A glutamate at the end of a helix marks one edge of this binding site, close to a patch of hydrophobic side chains. It belongs to a thioredoxin-like protein from Mucorales, shown here as what may be a single domain, and the binder is a nanobody. All structures and binding effects described here come from computation, and none has been measured.

Target sequence: MSHPLIVFSKTYCPYSKKAKAILDSFDYSSPYHIVEVDLRDDGDKVKQALGEISGRYTFPNVFVQGTSIGGASEIESMHQQDQLTALLRSEGIIT

Starting nanobody: QVQLVESGGGLVQPGRSLRLSCAASGYTISGKIVAWYRQAPGKQRELVASIFLRGGTYYADSVKGRFTISRDNGKNTVYLQMNSLKPEDTAVYYCNVAVSDYWGQGTQVTVSS

Backbone model:
Amino acid sequence: MSHPLIVFSKTYCPYSKKAKAILDSFDYSSPYHIVEVDLRDDGDKVKQALGEISGRYTFPNVFVQGTSIGGASEIESMHQQDQLTALLRSEGIIT
Amino acid sequence: QVQLVESGGGLVQPGRSLRLSCAASGYTISGKIVAWYRQAPGKQRELVASIFLRGGTYYADSVKGRFTISRDNGKNTVYLQMNSLKPEDTAVYYCNVAVSDYWGQGTQVTVSS
């Protein structure tokens, strides 16, 4: 089972909230997946693994089809340039 | 260790074409988001085109219908075919791999009569 769009997030983080608010503006056929790292017992291990996979140790960290596409500033920039909509459609995540 | 090298820029007359290449070494670009940006003197760097994980593409309005981004995984290279060039396309063109934030050094494109 794979999740084509995953947001690694901290519940209290304003940047994580901003990224999720942007992503929530789309109509999904299936809800995207959120991992609240601050609510996990293994959160430090998850952070370390994400850093090794993506080069990013901060949150949010947004993954599309297993590849990190960045955090809040990258998501906001892609959205303002209409690139986020195009990406999500091209990967079949939205219609 | 990771290197992105842009090439194919030059001086051309309006209406002509150029093909830019972004060759990667030390990093596999298959399945990655790769983008072309450009920056004219005194202006902010702007996104021109992207190729996504499974081959979908994005183009800025200013280049739609004239520019085409493509990827050759066998050569580990991304291309930007630029047709019907205009003076407004004059800029340094950079390729970028979004997630890892790798950038090339850029290639100059000058469109002038």
């Amino acid at each position: 089972m794979s999740h084509p769009l995953i947001v690694f997030s901290k519940t209290y983080c304003p940047y994580s909230k901003k990224a999720k608010a942007i992503l929530d503006s789309f109509d999904y056929s299936s809800p995207y997946h959120i991992v609240e790292v601050d609510l996990r017992d293994d959160g430090d291990k998850v952070k370390q693994a994400l850093g090794e996979i993506s080069g990013r140790y901060t949150f949010p960290n947004v993954f599309v089809q297993g590849t990190s596409i960045g955090g809040a500033s990258e998501i906001e920039s892609m959205h303002q340039q209409d690139q986020l909509t195009a990406l999500l459609r091209s990967e079949g995540i939205i219609t | 260790q990771v290197q992105l090298v842009e090439s194919g820029g030059g001086l051309v007359q309006p209406g002509r074409s150029l093909r830019l290449s972004c060759a990667a070494s030390g990093y596999t670009i298959s399945g990655k988001i790769v983008a072309w940006y450009r920056q004219a003197p005194g202006k902010q760097r702007e996104l021109v085109a992207s190729i996504f994980l499974r081959g979908g593409t994005y183009y800025a309005d200013s280049v739609k219908g004239r520019f085409t981004i493509s990827r050759d995984n066998g050569k580990n290279t991304v291309y930007l075919q630029m047709n019907s060039l205009k003076p407004e396309d004059t800029a340094v063109y950079y390729c970028n791999v979004a997630v890892s934030d790798y950038w090339g050094q850029g290639t100059q494109v000058t469109v002038s009569s």

Numbering runs sequentially along each chain and follows no antibody scheme. The glutamate is the target's E91, which forms a salt bridge with the binder's R54. The site spans helical residues between E74 and E91 and strand residues V64, T67 and I69. Each design edits the best one so far, the incumbent.

What does S50Q do in the binder's CDR2? The design is predicted to bind worse. The serine hydrogen-bonds to the target's Q83, whereas the glutamine version has no reliable pose. Both side chains are polar, so the extra length may be the obstacle.

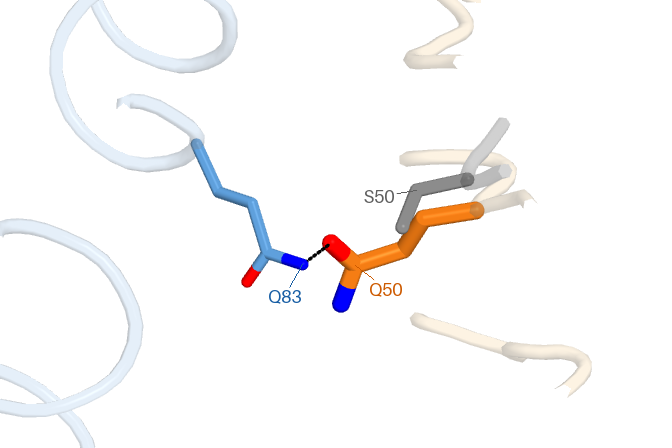
S50Q beside the target's Q83, with the old side chain gray, the new one orange and target residues blue. Only one of the repeated predictions is pictured each time, with dashes for its possible hydrogen bonds; a bond that most other predictions lack is treated as absent in the text.

How does L53G, also in CDR2, fare? Predicted binding is reduced. The leucine rests against the target's V64, Q65, T67 and E91, and its backbone hydrogen-bonds to E91. Glycine removes that packing surface and may loosen the loop, and no dependable pose emerges.

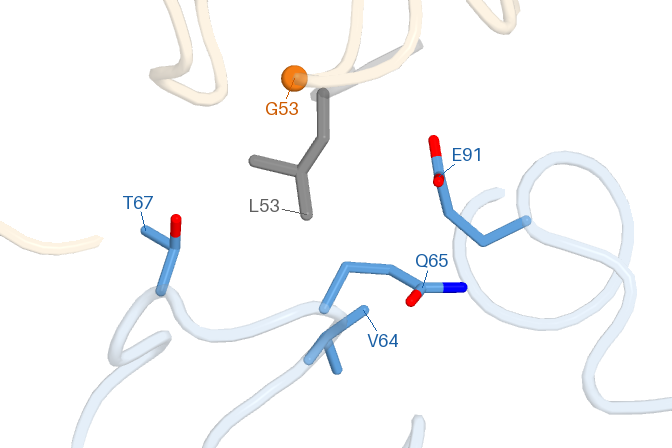
L53G near the target's V64, Q65, T67 and E91.

What about L53F together with D101N in CDR3? This design is expected to be a stronger binder and becomes the incumbent. The phenylalanine keeps the target's V64 and T67, gives up Q65 and E91, and reaches the hydrophobic I69 and L87. The binder's R54 also stops packing against E91. Neither residue at 101 makes steady contact, so the ring's hydrophobic reach is a plausible explanation, though the edits are not separated.

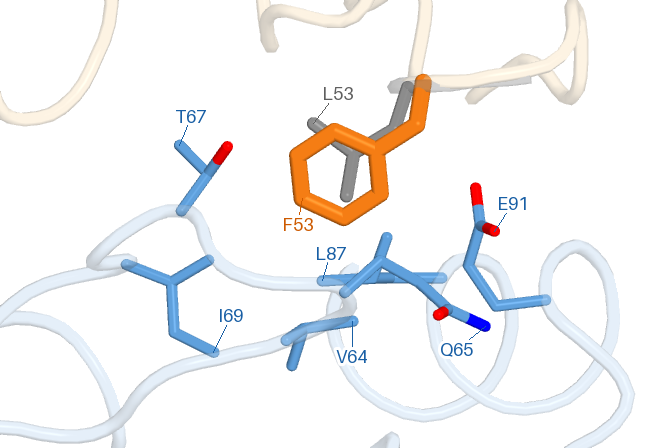
L53F among the target's V64, T67, I69 and L87.

What follows from pairing F53L with Y58P in CDR2? The result is predicted to bind much worse, and its placement is uncertain. The incumbent's Y58 hydrogen-bonds to the backbone of the target's Q81 and lies against D82 and Q83. Leucine at 53 supports a pose in the starting design, so suspicion falls on proline, which lacks the hydroxyl and constrains the backbone.

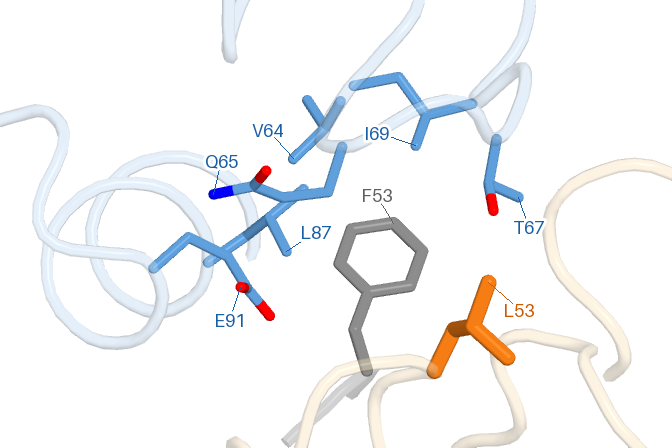
F53L near the target's V64, T67, I69 and L87.

Where do F53N and N101G lead? Predicted binding is greatly reduced, with no trustworthy pose. The binder's N101 has no steady contact to lose, but F53 faces the target's V64, I69 and L87. A small polar amide probably suits them poorly, although the glycine may contribute too.

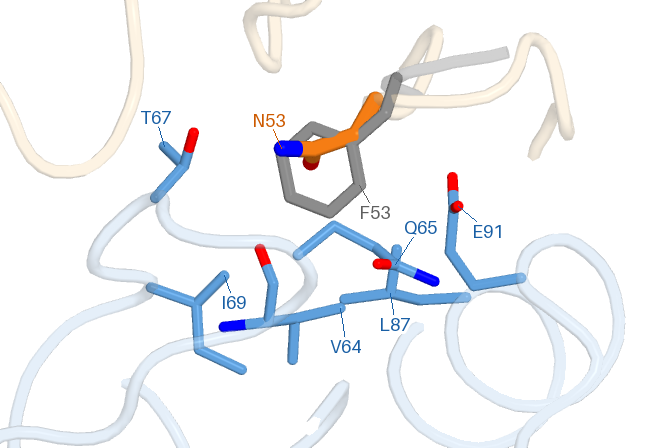
F53N, laid onto the earlier pose, near the target's V64, T67, I69 and L87.

What happens with Y58E and, in CDR3, V99P? The design is predicted to bind much better and takes over as the incumbent. Residue 58 leaves the target's Q81, D82 and Q83 to lie along A86, R89 and S90, hydrogen-bonding to the S90 backbone. The nearby arginine may favor its negative charge. Residue 99 keeps the target's I69 and trades S68 for E74.

Other binder residues adjust as well: I33 in CDR1 meets Q83, framework Y37 hydrogen-bonds to the Q81 backbone, and framework L47 moves from Q83 to D82. This suggests that the whole interface resettles, and neither edit can claim the gain alone.

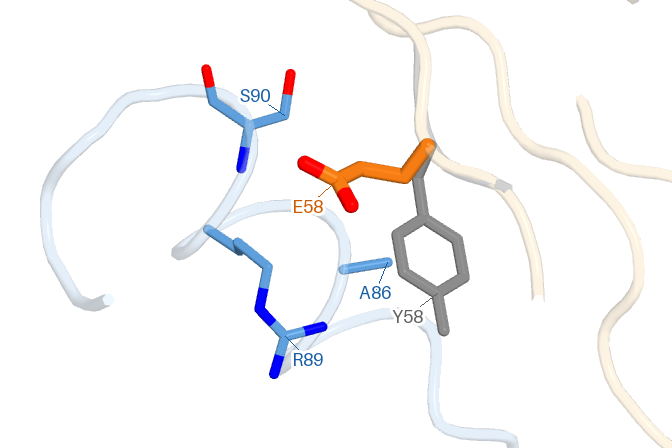
Y58E beside the target's A86, R89 and S90, with the old binder laid onto the new pose.

How do F53V and E58Y compare with that? A far weaker binder is expected, and no clear pose is found. Valine may be too short to cover the hydrophobic patch under F53, while tyrosine replaces the glutamate that lies along the target's A86, R89 and S90.

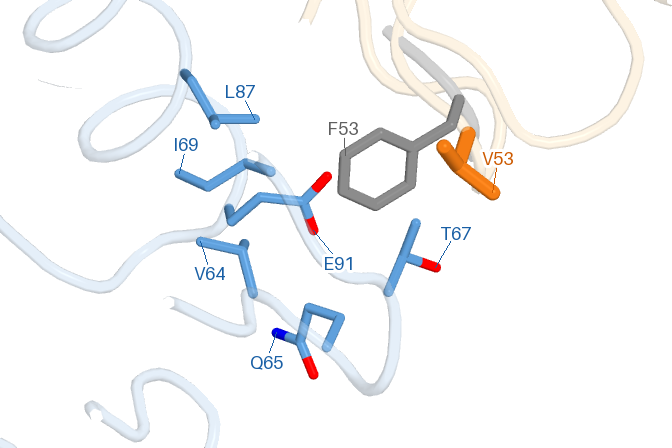
F53V near the target's V64, T67, I69 and L87.

What comes of S50H with F53I? Predicted binding falls sharply, and the complex cannot be placed reliably. Histidine, like glutamine earlier, may crowd the spot where serine bonds to the target's Q83. Isoleucine is hydrophobic, but branches near the backbone and lacks the ring's reach. Either could be responsible.

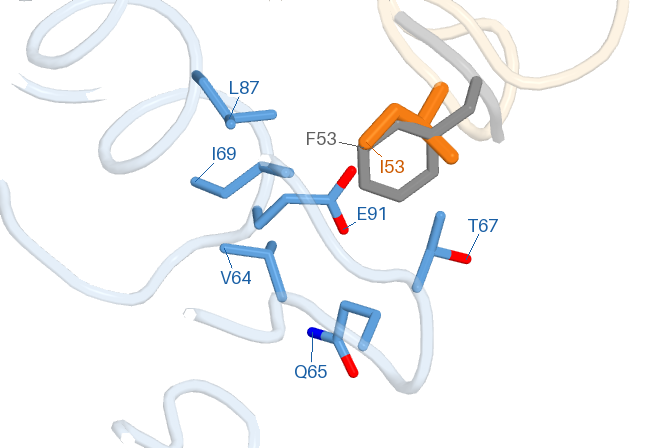
F53I near the target's V64, T67, I69 and L87.

And if F53L accompanies E58Y? This design is predicted to bind far worse, though it retains a pose. L53 holds the target's V64 and T67 but misses I69 and L87, and Y58 reaches only A86. The binder's I33 loses Q83 and L87, and Y37 loses its bond to Q81. New contacts from L47 to Q83 and from P99 to G70 do not compensate. Since P99 is still present, the proline appears insufficient by itself to sustain the earlier gain.

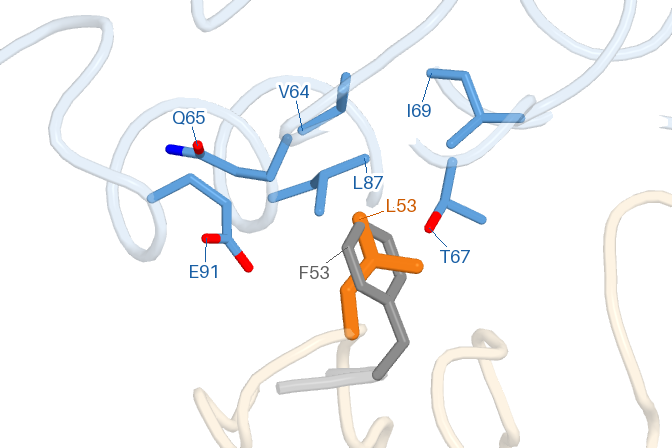
F53L among the target's V64, T67, I69 and L87.

What is the effect of F52D in CDR2? Predicted binding is improved, making this the incumbent. The phenylalanine lies against the target's A86, L87 and S90. The aspartate keeps L87, touches E91 and hydrogen-bonds to S90. Elsewhere the binder's Y37 gains a hydrogen bond to Q83 and R54 packs against E91 again, while F53 loses L87. The new bonds seem to outweigh placing one negative charge near another, perhaps because R54 softens the repulsion from E91.

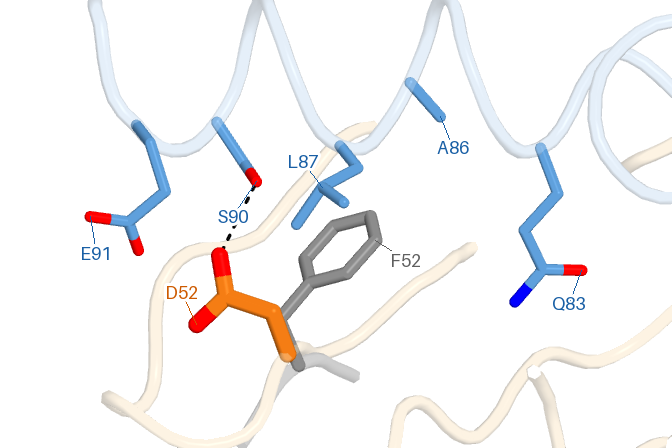
F52D near the target's A86, L87, S90 and E91.

How does A98R play out in CDR3? It is expected to make a much weaker binder. The alanine's methyl group sits against the target's M78 and Q83, probably with little room for a long, charged side chain. The arginine version yields no credible pose.

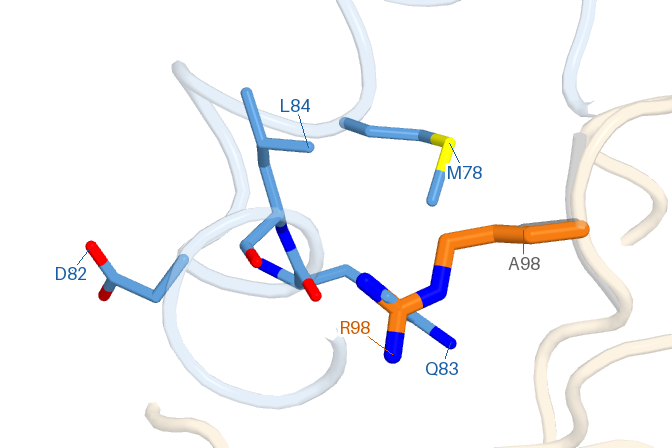
A98R, laid onto the earlier pose, near the target's M78, D82, Q83 and L84.

What do S50G and F53Y do together? The design is predicted to bind much worse and has no settled pose. The binder's S50 now only grazes the target's Q83 and A86, so lost contacts there explain little. Tyrosine may bring an unwelcome hydroxyl to where F53 meets V64 and T67, or glycine may unsettle CDR2.

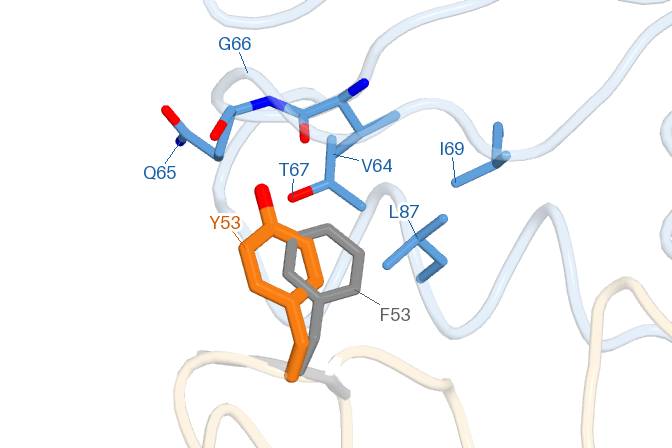
F53Y, laid onto the earlier pose, near the target's V64, Q65, T67 and I69.

What about combining R54L in CDR2 with P99G? Predicted binding is strongly reduced, and the pose is unresolved. Leucine cannot form the arginine's salt bridge with the target's E91, which would leave that glutamate and the binder's D52 without their positive neighbor. Glycine also removes the rigid ring that rests on I69 and E74. The two costs cannot be told apart.

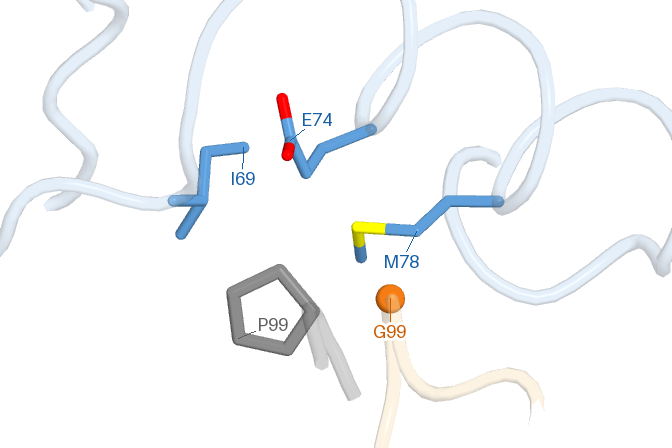
P99G, laid onto the earlier pose, near the target's I69, E74 and M78.

Where does I33F, in CDR1, take the design when joined by F53I? A much weaker binder is expected, with no reliable placement. The binder's I33 fits against the target's Q83 and L87, where a ring may be too bulky, and F53I removes the ring that meets V64 and T67. Both designs carrying I53 lack a clear pose, but each has a second edit.

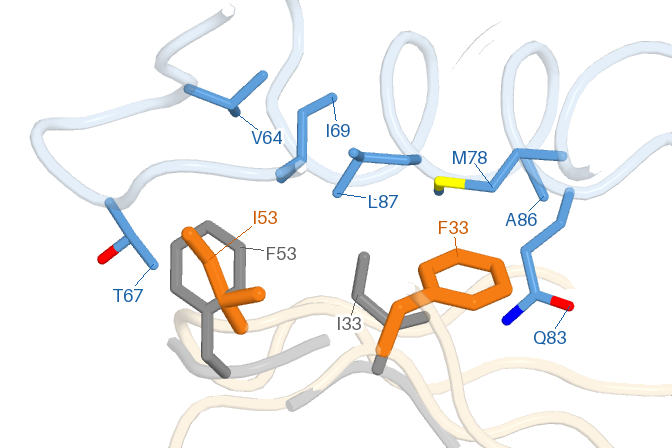
I33F and F53I, laid onto the earlier pose, near the target's V64, T67, Q83 and L87.

What results from D52S with R54P? This pair is predicted to bind far worse. S52 hydrogen-bonds to the target's E91 but gives up the aspartate's contacts with L87 and S90. P54 still touches Q65 and E91 without a salt bridge, and the binder's E58 loses S90. Removing the like-charge pairing apparently does not repay these losses.

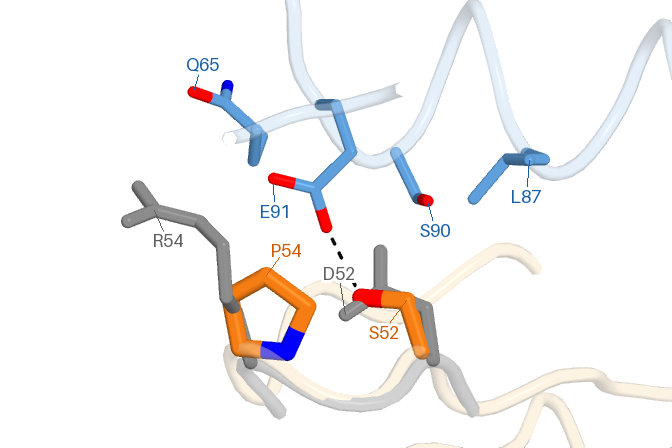
D52S and R54P near the target's Q65, L87, S90 and E91.

How does E58S fare alongside N96H in CDR3? Predicted binding drops steeply. The shorter serine keeps the target's A86 but misses R89 and S90. The histidine hydrogen-bonds to Q81 and Q83, which the asparagine only brushes, while the binder's Y37 loses its bond to Q83. New hydrogen bonds need not be a net gain when other contacts disappear.

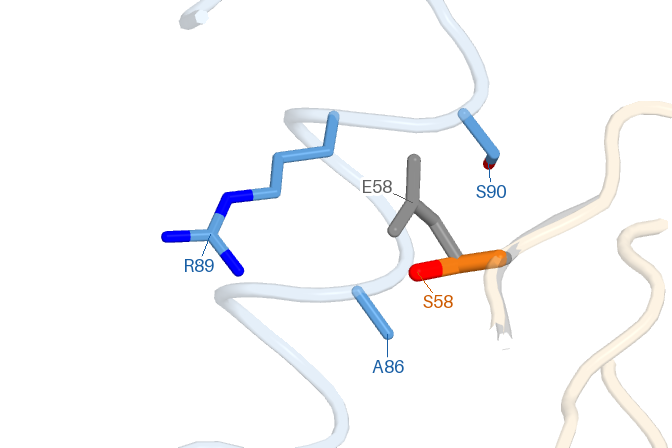
E58S beside the target's A86, R89 and S90.

The best design overall carries F52D, L53F, Y58E, V99P and D101N. It has a confidently modelled interface and is predicted to bind far better than the start.

Final nanobody: QVQLVESGGGLVQPGRSLRLSCAASGYTISGKIVAWYRQAPGKQRELVASIDFRGGTEYADSVKGRFTISRDNGKNTVYLQMNSLKPEDTAVYYCNVAPSNYWGQGTQVTVSS

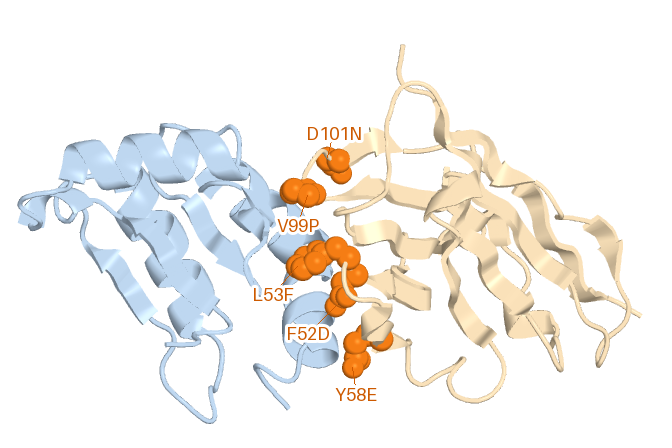
The final complex, with the target pale blue, the binder pale orange and side chains that differ from the start as orange spheres.

For this target, the predictions favor a binder whose CDR2 spans strand and helix. That means a phenylalanine at 53 against the target's V64 and T67, an aspartate at 52 bonding to S90, an arginine at 54 pairing with E91, and a glutamate at 58 along A86, R89 and S90. Compact hydrophobic binder residues complete the fit: I33 on Q83 and L87, A98 on M78 and Q83, and P99 on I69 and E74. The framework's Y37 supplies hydrogen bonds to Q81 and Q83, L47 rests on D82, and N101 bonds to Q81.

The single edits argue against glutamine at 50, glycine at 53 and arginine at 98. The paired edits, with less certainty, argue against other replacements for F53, bulk at 33, shortening E58 and giving up the salt bridge to the target's E91.